Engineer: The target is UPF0102 protein CLV25_10525 from Rikenellaceae: MNELGAKGEELAILYLRTNGFKVLFTNWRYGHKEVDIIAEKNNVLHFVEVKARSQFYLDEPKLAVVRKKQNNIIIAADAFMQQRNDGREASFDIVSIVFYKNHHELEFIENAFEPNF

The starting antibody Fv, numbered sequentially along each chain, is: VH: DVQLQESGPSLVKPSQTLSLTCSVTGDSITRGYWSWIRKFPGNRLEYMGYVKYSGDTKYNPSLKSRISITRDTSKNQYYLDLNSVTTEDTATYYCANLFKNYWGQGTLVTVSA VL: DIVLTQSPATLSVTPGNSVSLSCRASQSVDDFLHWYQQKSHESPRLLIKYAKILLSGIPSRFSGSGSGTDFTLSINSVETEDFGMYFCQQGGGGPSTFGGGTKLEIK

In silico complex, binder last:
């Protein structure tokens, strides 16, 4: 994990906790698949991807690459819930962070993507 | 114990609307994703679409002009409406929650003059 | 749409022997591939999720392998209760699609 990614994750965890989420796991793995943050709030499980970027690298990835990453998160989330026999609703969220010279901007996007069936 | 049960007419005439109900017990349709799937004669399965916990829907593009999936949370039911049916819509229709692995028993709907 | 091609269409086997059923995707679905069994007049029964995860309550003689475009369902020592239709399903891209099925029948 690079320095921006590690710093982004720390900021995302802080944001979630400050906003009433209970962080359950970080960097939870299912094989080669990873969920950056697993949290809960109001009886909903939140599977959160952290996207940390500098102001100089704001390129948008190709749609196929984005969907593959989202599918991996969905698979890992399902495995997590199956292992726990957890019937709660799942939400797939994004925390997007852009680092500037003297500050950062954080956007939290609940239900940013949905399972494909 | 979660149970999904399809209900509706077994015979529909061409050009009419096929309307089915899925009654859910043991879990709430305000959570998760609630789908319709159909199986044609000859064993071909087709995913039709879902309504999710927020009430939003997503449909198979092949059906998008004809399909509507709605719900009534007070009855814990969700519905399929398929407009302008033809004999090619004859199939066994299932309601399902694929993420949680819930399936109804299926109901055969025949489209015939 | 991603096309799933199952082969063979029919597989005849004597109970006690082992079989493998193939599912090939027209483009990569990574691990987002499921296997179902369906017997006459029953709803589909999920056997394996995400190519390799055996569901609770499914006999250990069932296993899944593969990733990307080529997937296999294996049944070791087929039992009489195993005869029926087997379908693969993908959720990895576009609308979800199913394979055409493999009929497993007694030889």
């Amino acid at each position: 994990m690079n320095e921006l990614g590690a710093k982004g994750e720390e900021l995302a965890i802080l944001y979630l906790r400050t906003n009433g989420f209970k962080v359950l796991f970080t960097n939870w793995r299912y094989g080669h698949k990873e969920v950056d943050i697993i949290a809960e709030k109001n009886n909903v499980l939140h599977f959160v991807e952290v996207k940390a970027r500098s102001q100089f690298y704001l390129d948008e990835p190709k749609l196929a690459v984005v969907r593959k990453k989202q599918n991996n998160i969905i698979i890992a989330a399902d495995a997590f819930m199956q292992q726990r026999n957890d019937g709660r609703e799942a939400s797939f969220d994004i925390v997007s962070i852009v680092f500037y010279k003297n500050h950062h901007e954080l956007e939290f996007i609940e239900n940013a993507f949905e399972p494909n069936f | 114990d979660v149970q999904l049960q399809e209900s509706g007419p077994s015979l529909v005439k061409p050009s009419q609307t096929l309307s089915l109900t899925c009654s859910v017990t043991g879990d709430s349709i305000t959570r998760g994703y609630w789908s319709w799937i159909r199986k044609f004669p000859g064993n071909r399965l087709e995913y039709m679409g879902y309504v999710k916990y927020s009430g939003d829907t997503k449909y198979n593009p092949s059906l998008k002009s004809r399909i509507s999936i709605t719900r009534d949370t007070s009855k814990n039911q969700y519905y399929l409406d398929l407009n302008s049916v033809t004999t090619e819509d004859t199939a066994t229709y299932y309601c399902a929650n694929l993420f949680k692995n819930y399936w109804g028993q299926g109901t055969l709907v025949t489209v015939s003059a | 749409d991603i096309v799933l091609t199952q082969s063979p269409a029919t597989l005849s086997v004597t109970p006690g022997n082992s079989v493998s059923l193939s599912c090939r995707a027209s483009q990569s679905v990574d691990d987002f591939l499921h296997w179902y069994q369906q017997k006459s007049h029953e709803s589909p029964r999920l056997l394996i999720k995400y190519a390799k995860i055996l569901l609770s309550g499914i006999p250990s003689r069932f296993s899944g392998s593969g990733s990307g475009t080529d997937f296999t369902l294996s049944i070791n020592s087929v039992e009489t209760e195993d005869f029926g239709m087997y379908f693969c399903q993908q959720g990895g891209g576009g609308p979800s699609t199913f394979g055409g099925g493999t009929k497993l029948e007694i030889k």

Analyst: All structures here are modeled, and every effect on binding is a prediction, not a measurement.

Engineer: What does VH Y33->S + VH Y50->F do?

Analyst: It is predicted to be tolerated, without gain, so the starting design stays. VH Y33 lies against target P115 and F117, while VH Y50 touches F117 and hydrogen-bonds to target E114. Neither replacement holds a steady contact. The pose shifts, however, and VL H34 and VL Y50 reach target F117, which may compensate.

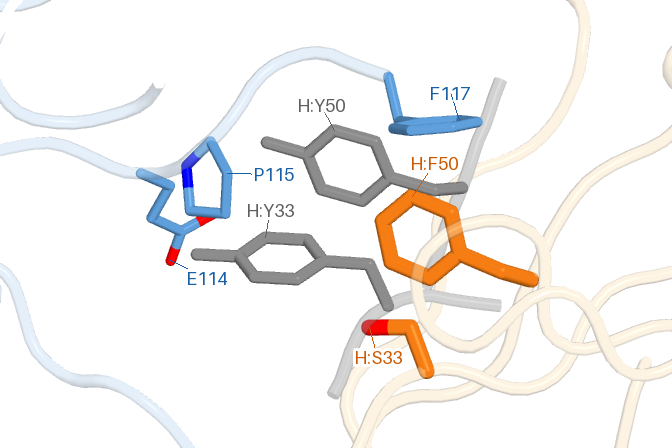
VH Y33->S + VH Y50->F near target E114, P115 and F117, with old side chains gray, new ones orange and target residues blue. Each close-up shows one of several predicted models, with close polar atoms joined by dashes; only those that persist from model to model count as bonds in the text.

Engineer: How about VL F32->Y + VL S96->A?

Analyst: This is a better predicted binder and becomes the best design so far. VL Y32 preserves the packing against target N71, I74 and I75 and adds a hydrogen bond to the backbone of N116, plausibly through its hydroxyl. VL A96 gives up serine's bond to the target F117 backbone. The tyrosine's new bond could explain the gain, but neither mutation is tested alone.

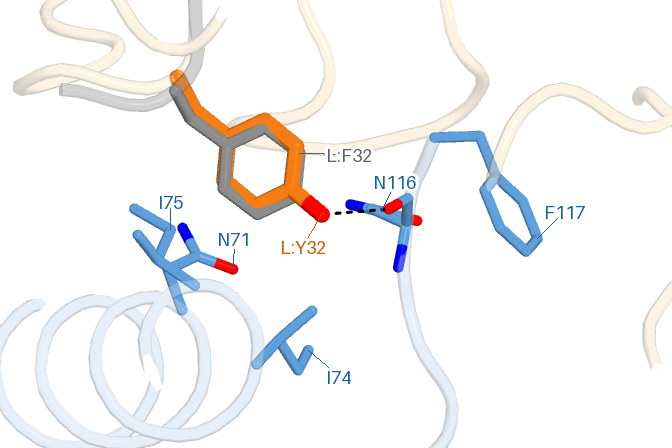
VL F32->Y beside target N71, I74, I75 and N116.

Engineer: And VH G32->I + VL D30->R?

Analyst: The predicted effect is strongly negative. Beforehand, the VH G32 backbone hydrogen-bonds to target E89, and VL D30 rests against target K68. The variant cannot be placed reliably, so its contacts are unknown. Isoleucine may crowd the loop, or the target lysine may repel arginine.

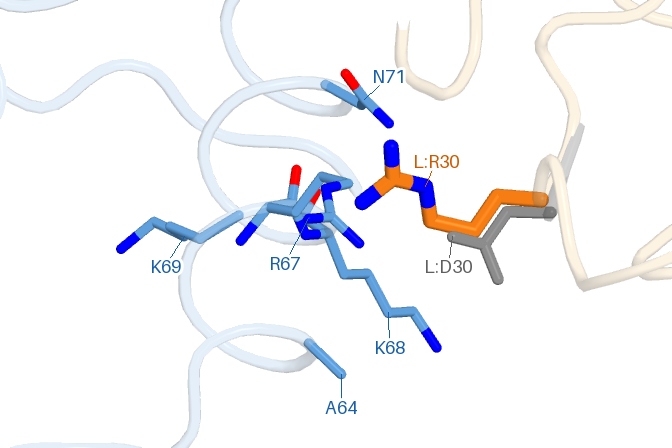
VL D30->R overlaid on the earlier pose, near target R67, K68 and K69.

Engineer: What happens with VH G32->A + VL D31->S?

Analyst: It is expected to hurt badly. The mutations put at risk both the backbone bond to target E89 and the salt bridge from VL D31 to target K33. No dependable binding geometry emerges to show which matters more.

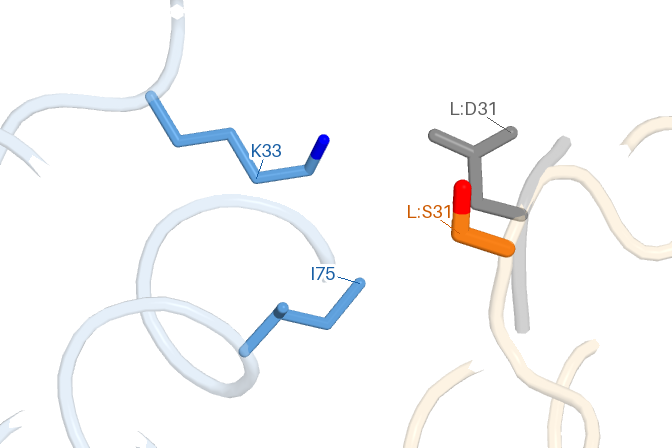
VL D31->S with target K33 and I75.

Engineer: What about VL D31->S alone?

Analyst: That is a poorer predicted binder. Serine only grazes target K33 and I75, and losing the salt bridge is the likely cost. The drop is smaller than with the pair, suggesting that VH G32->A adds harm there.

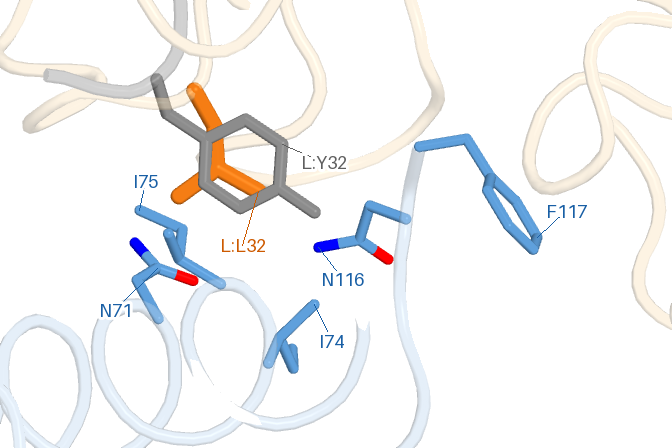
VL Y32->L, the subject of the next question, near target N71, I74 and I75.

Engineer: Taking a step back to the variant that precedes that single mutation, what does VH R31->D + VL Y32->L do?

Analyst: Predicted binding is about unchanged, so neither mutation is kept. VH D31 still touches target E89 but brings a like charge close. VL L32 holds target N71 and I75 while losing I74 and N116. A new hydrogen bond from VL D30 to target N71 may offset those costs. VL position 32 thus appears to accept leucine here, whereas its neighbor does less well with the lone VL D31->S.

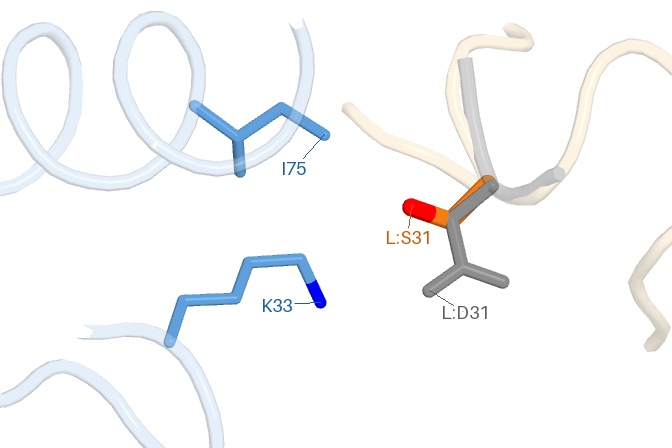
VL D31->S beside target K33 and I75.

Engineer: How does VL Y32->L + VL Y50->N fare?

Analyst: It is predicted to impair binding. VL L32 again loses target I74 and N116. VL N50 keeps contact with target I75 and a hydrogen bond to D78, but lacks the ring's packing against D78, and VL I53 leaves target Y30. Since the leucine is tolerated in another pairing, suspicion falls on removing the VL Y50 ring, though that mutation is not isolated.

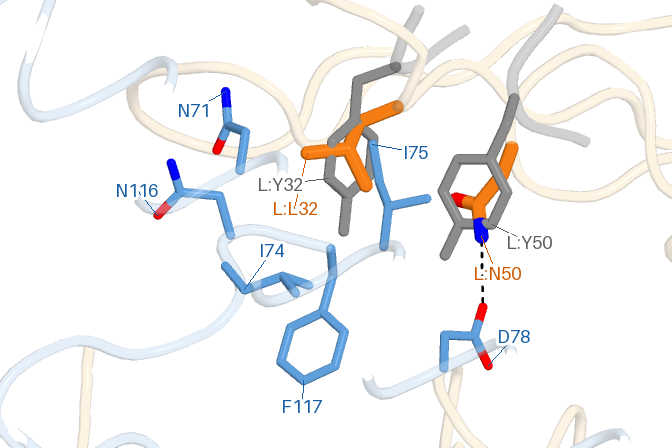
VL Y32->L + VL Y50->N near target N71, I75, D78 and N116.

Engineer: What comes of VL G93->T + VL A96->N?

Analyst: The predicted effect is neutral, and the pair is not adopted. Both positions make marginal contact at most, before and after. The pose shifts: VH Y33 and VH Y50 leave target F117, and VH K52 loses its salt bridge to target E114. In return, VH Y33 and VH Y53 settle against E114, and VH Y33 reaches target N116, perhaps balancing the losses.

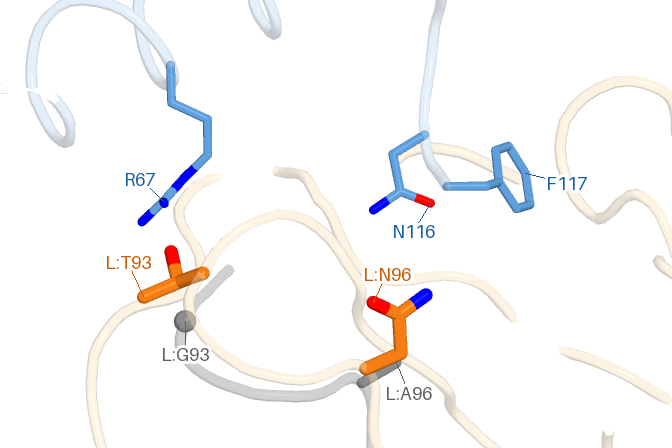
VL G93->T + VL A96->N near target R67, N116 and F117, with the old binder overlaid on the new pose.

Engineer: And VH G32->S + VL D30->S?

Analyst: This variant is expected to hurt. VH S32 loses the backbone bond to target E89, while VL S30 leaves target K68 and merely brushes N72. Either loss could be responsible. Glycine permits backbone shapes that other residues resist, which may matter in this CDR-H1 loop.

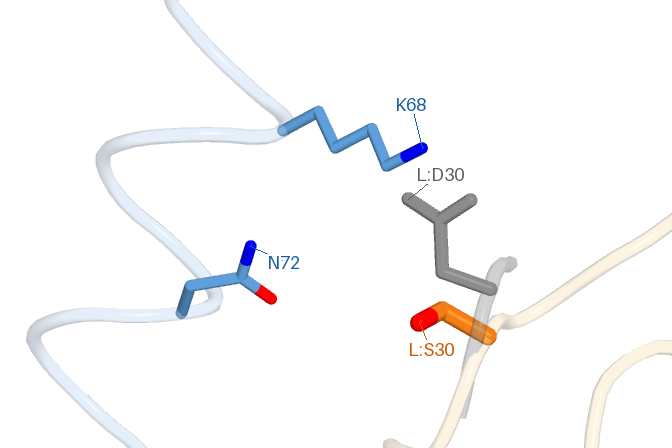
VL D30->S with target K68 and N72.

Engineer: What does VH R31->N + VH F99->H give?

Analyst: It gives a poorer predicted binder. VH N31 scarcely reaches target E89, which the arginine lies against. VH H99 keeps target F117 but loses D78, and the hydrogen bond from VL Y50 to D78 also disappears. A smaller, more polar ring may fill this CDR-H3 site less well, although the two mutations' effects are entangled.

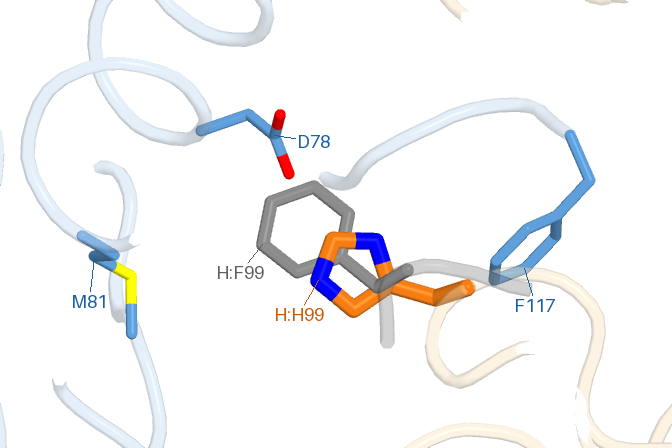
VH F99->H beside target D78, M81 and F117.

Engineer: How about VL Y32->G + VL G92->R?

Analyst: That is predicted to be severely damaging. It removes the ring covering target N71, I74, I75 and N116, and puts a long, charged side chain where the VL G92 backbone bonds to N71. Lost packing and crowding are both plausible, but the modeled placement is too uncertain to tell.

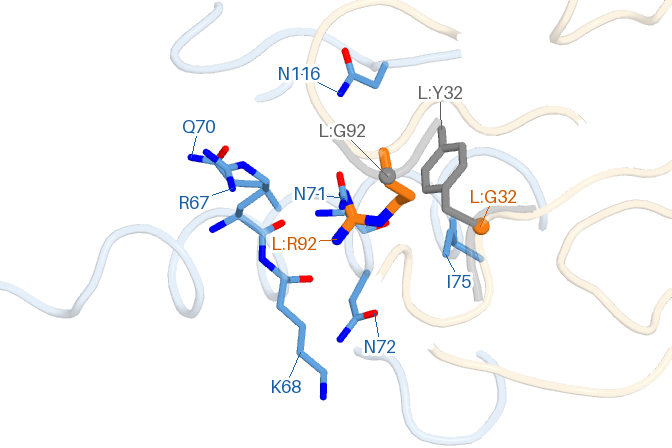
VL Y32->G + VL G92->R overlaid on the earlier pose, near target R67, K68, N71, I75 and N116.

Engineer: What happens with VH Y50->L + VL G93->P?

Analyst: The predicted effect is negative. VH L50 loses the tyrosine's contact with target F117. VL P93 sits more firmly against target R67 than glycine does, but neighboring VL G92 loses its backbone bond to target N71. The missing ring or proline's restriction of CDR-L3 could account for it.

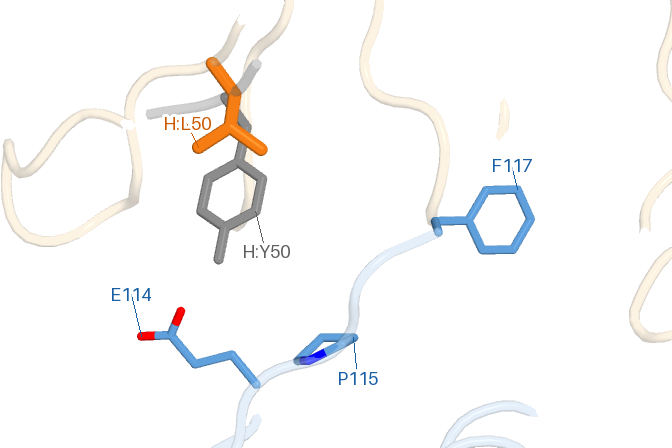
VH Y50->L near target E114, P115 and F117.

Engineer: And VH R31->N + VL G92->A?

Analyst: This pair is predicted to improve binding and becomes the best design so far. VH N31 keeps contact with target E89, adds R88 and hydrogen-bonds to the E89 backbone. VL A92 retains the backbone bond to target N71, and VL D30 gains a salt bridge to target K68. The same asparagine makes little contact when paired with VH H99, so its role seems to depend on context, and the credit belongs to the pair.

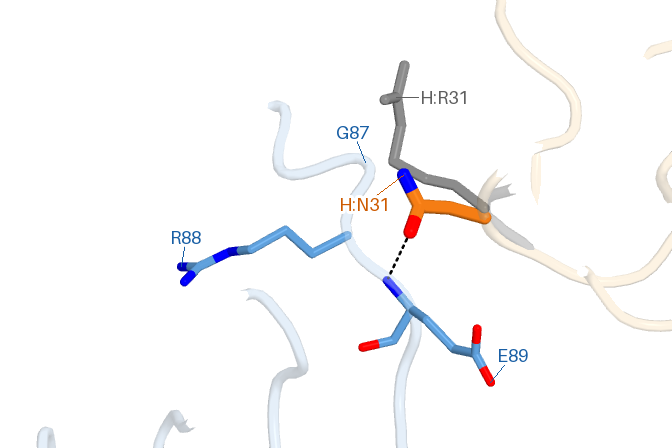
VH R31->N beside target G87, R88 and E89.

Engineer: What does VH Y33->N do?

Analyst: It makes a far poorer predicted binder. The tyrosine hydrogen-bonds to target E114 and covers P115 and F117, whereas asparagine only skims E114. VH Y50 also loses target F117, and the VL D30 salt bridge breaks. The ring appears important in this design, although serine is tolerated here in the earlier paired variant with a shifted pose.

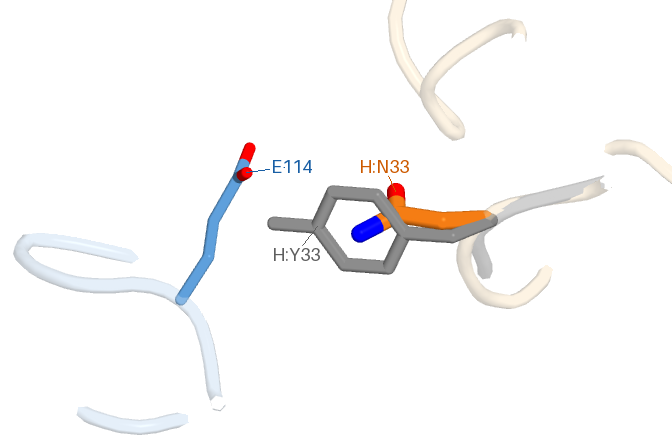
VH Y33->N near target E114, with the old binder overlaid on the new pose.

Engineer: How does VH L98->I fare?

Analyst: It is expected to help, and it joins the best design so far. Leucine touches target F117, yet isoleucine has no stable target contact. VH Y50 gains a hydrogen bond to the target P115 backbone, but VL Y50 loses its bond to target D78, and VH D56 approaches the like charge of target E114. These mixed changes do not clearly explain the gain.

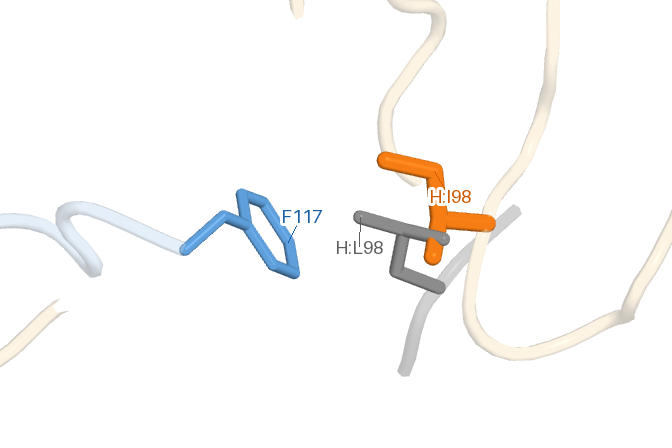
VH L98->I with target F117.

Engineer: What about VH Y53->P + VL D30->L?

Analyst: It is predicted to impair binding greatly. VL L30 cannot form the salt bridge to target K68 and hardly contacts it. VH P53 touches target E89 more than tyrosine does, but VH Y50 loses its bond to target P115. The lost charge pair, a distorted CDR-H2, or both may be responsible.

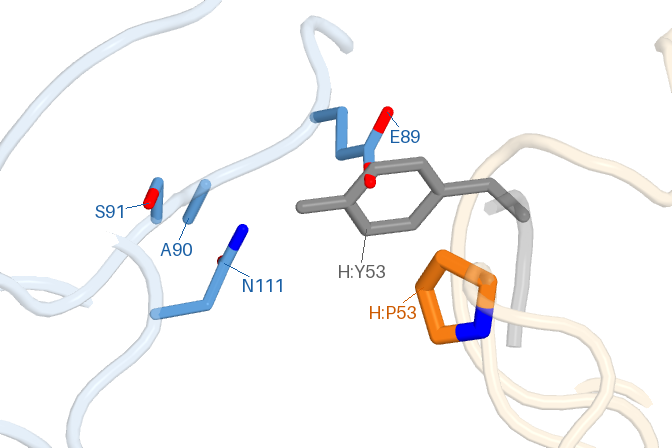
VH Y53->P near target E89, A90, S91 and N111.

Engineer: And VH N31->I + VL G93->S?

Analyst: Predicted binding stays about level, so neither mutation is carried forward. By now VH N31 only grazes target E89, and isoleucine is similarly loose beside G87 and E89. VL position 93 brushes target N116 with either residue. There seems to be little contact to lose.

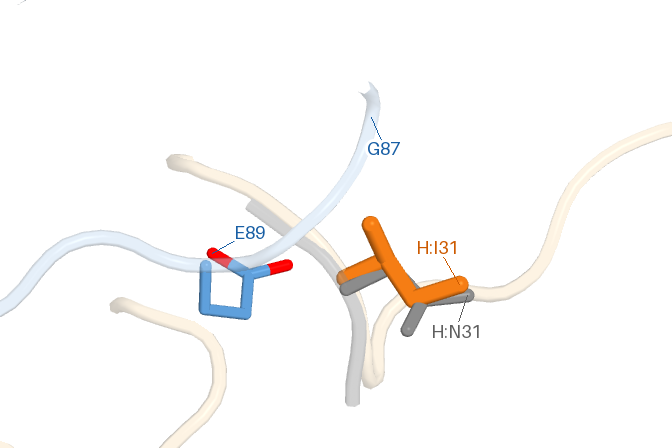
VH N31->I beside target G87 and E89.

Engineer: Which design is best overall?

Analyst: It carries VH R31->N + VH L98->I + VL F32->Y + VL G92->A + VL S96->A. It is a far better predicted binder than the start, with moderate confidence in the modeled interface.

Its sequence is: VH: DVQLQESGPSLVKPSQTLSLTCSVTGDSITNGYWSWIRKFPGNRLEYMGYVKYSGDTKYNPSLKSRISITRDTSKNQYYLDLNSVTTEDTATYYCANIFKNYWGQGTLVTVSA VL: DIVLTQSPATLSVTPGNSVSLSCRASQSVDDYLHWYQQKSHESPRLLIKYAKILLSGIPSRFSGSGSGTDFTLSINSVETEDFGMYFCQQGAGGPATFGGGTKLEIK

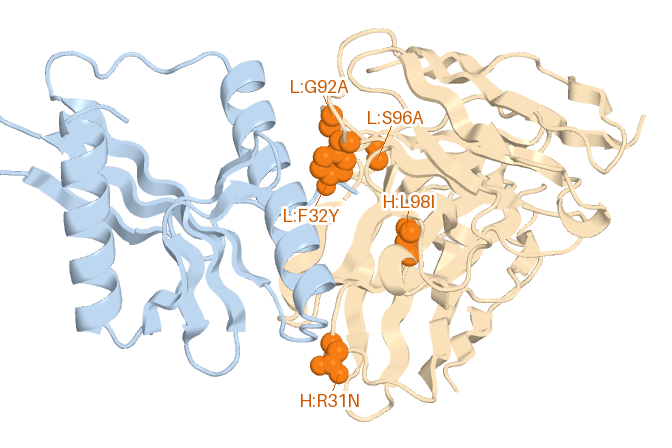
The whole final complex, with the target pale blue, the binder pale orange and side chains that differ from the start as orange spheres.

Engineer: What does this target want from a binder?

Analyst: The predictions favor aromatic rings around target F117, supplied by VH Y33, Y47, Y50 and F99, and against the helical surface from target N71 to D78, supplied by VL Y32 and Y50. They also favor complementary charges: VL D30 and D31 opposite target K68 and K33, VL K49 opposite target D78, and VH K52 opposite target E114. Small residues appear to suit the positions that bond through their backbones, with VH G32 meeting target E89, and VL G91, A92 and G94 engaging target N71, N116 and F117. Isoleucine is preferred to leucine at VH position 98.

VH position 31 and VL position 93 allow some variety. The predictions argue against removing the CDR-L1 acids, enlarging VH G32 or introducing the tested prolines, though most of that evidence comes from paired mutations. Shrinking the interface aromatics is sometimes tolerated, but more often accompanies poorer predicted binding.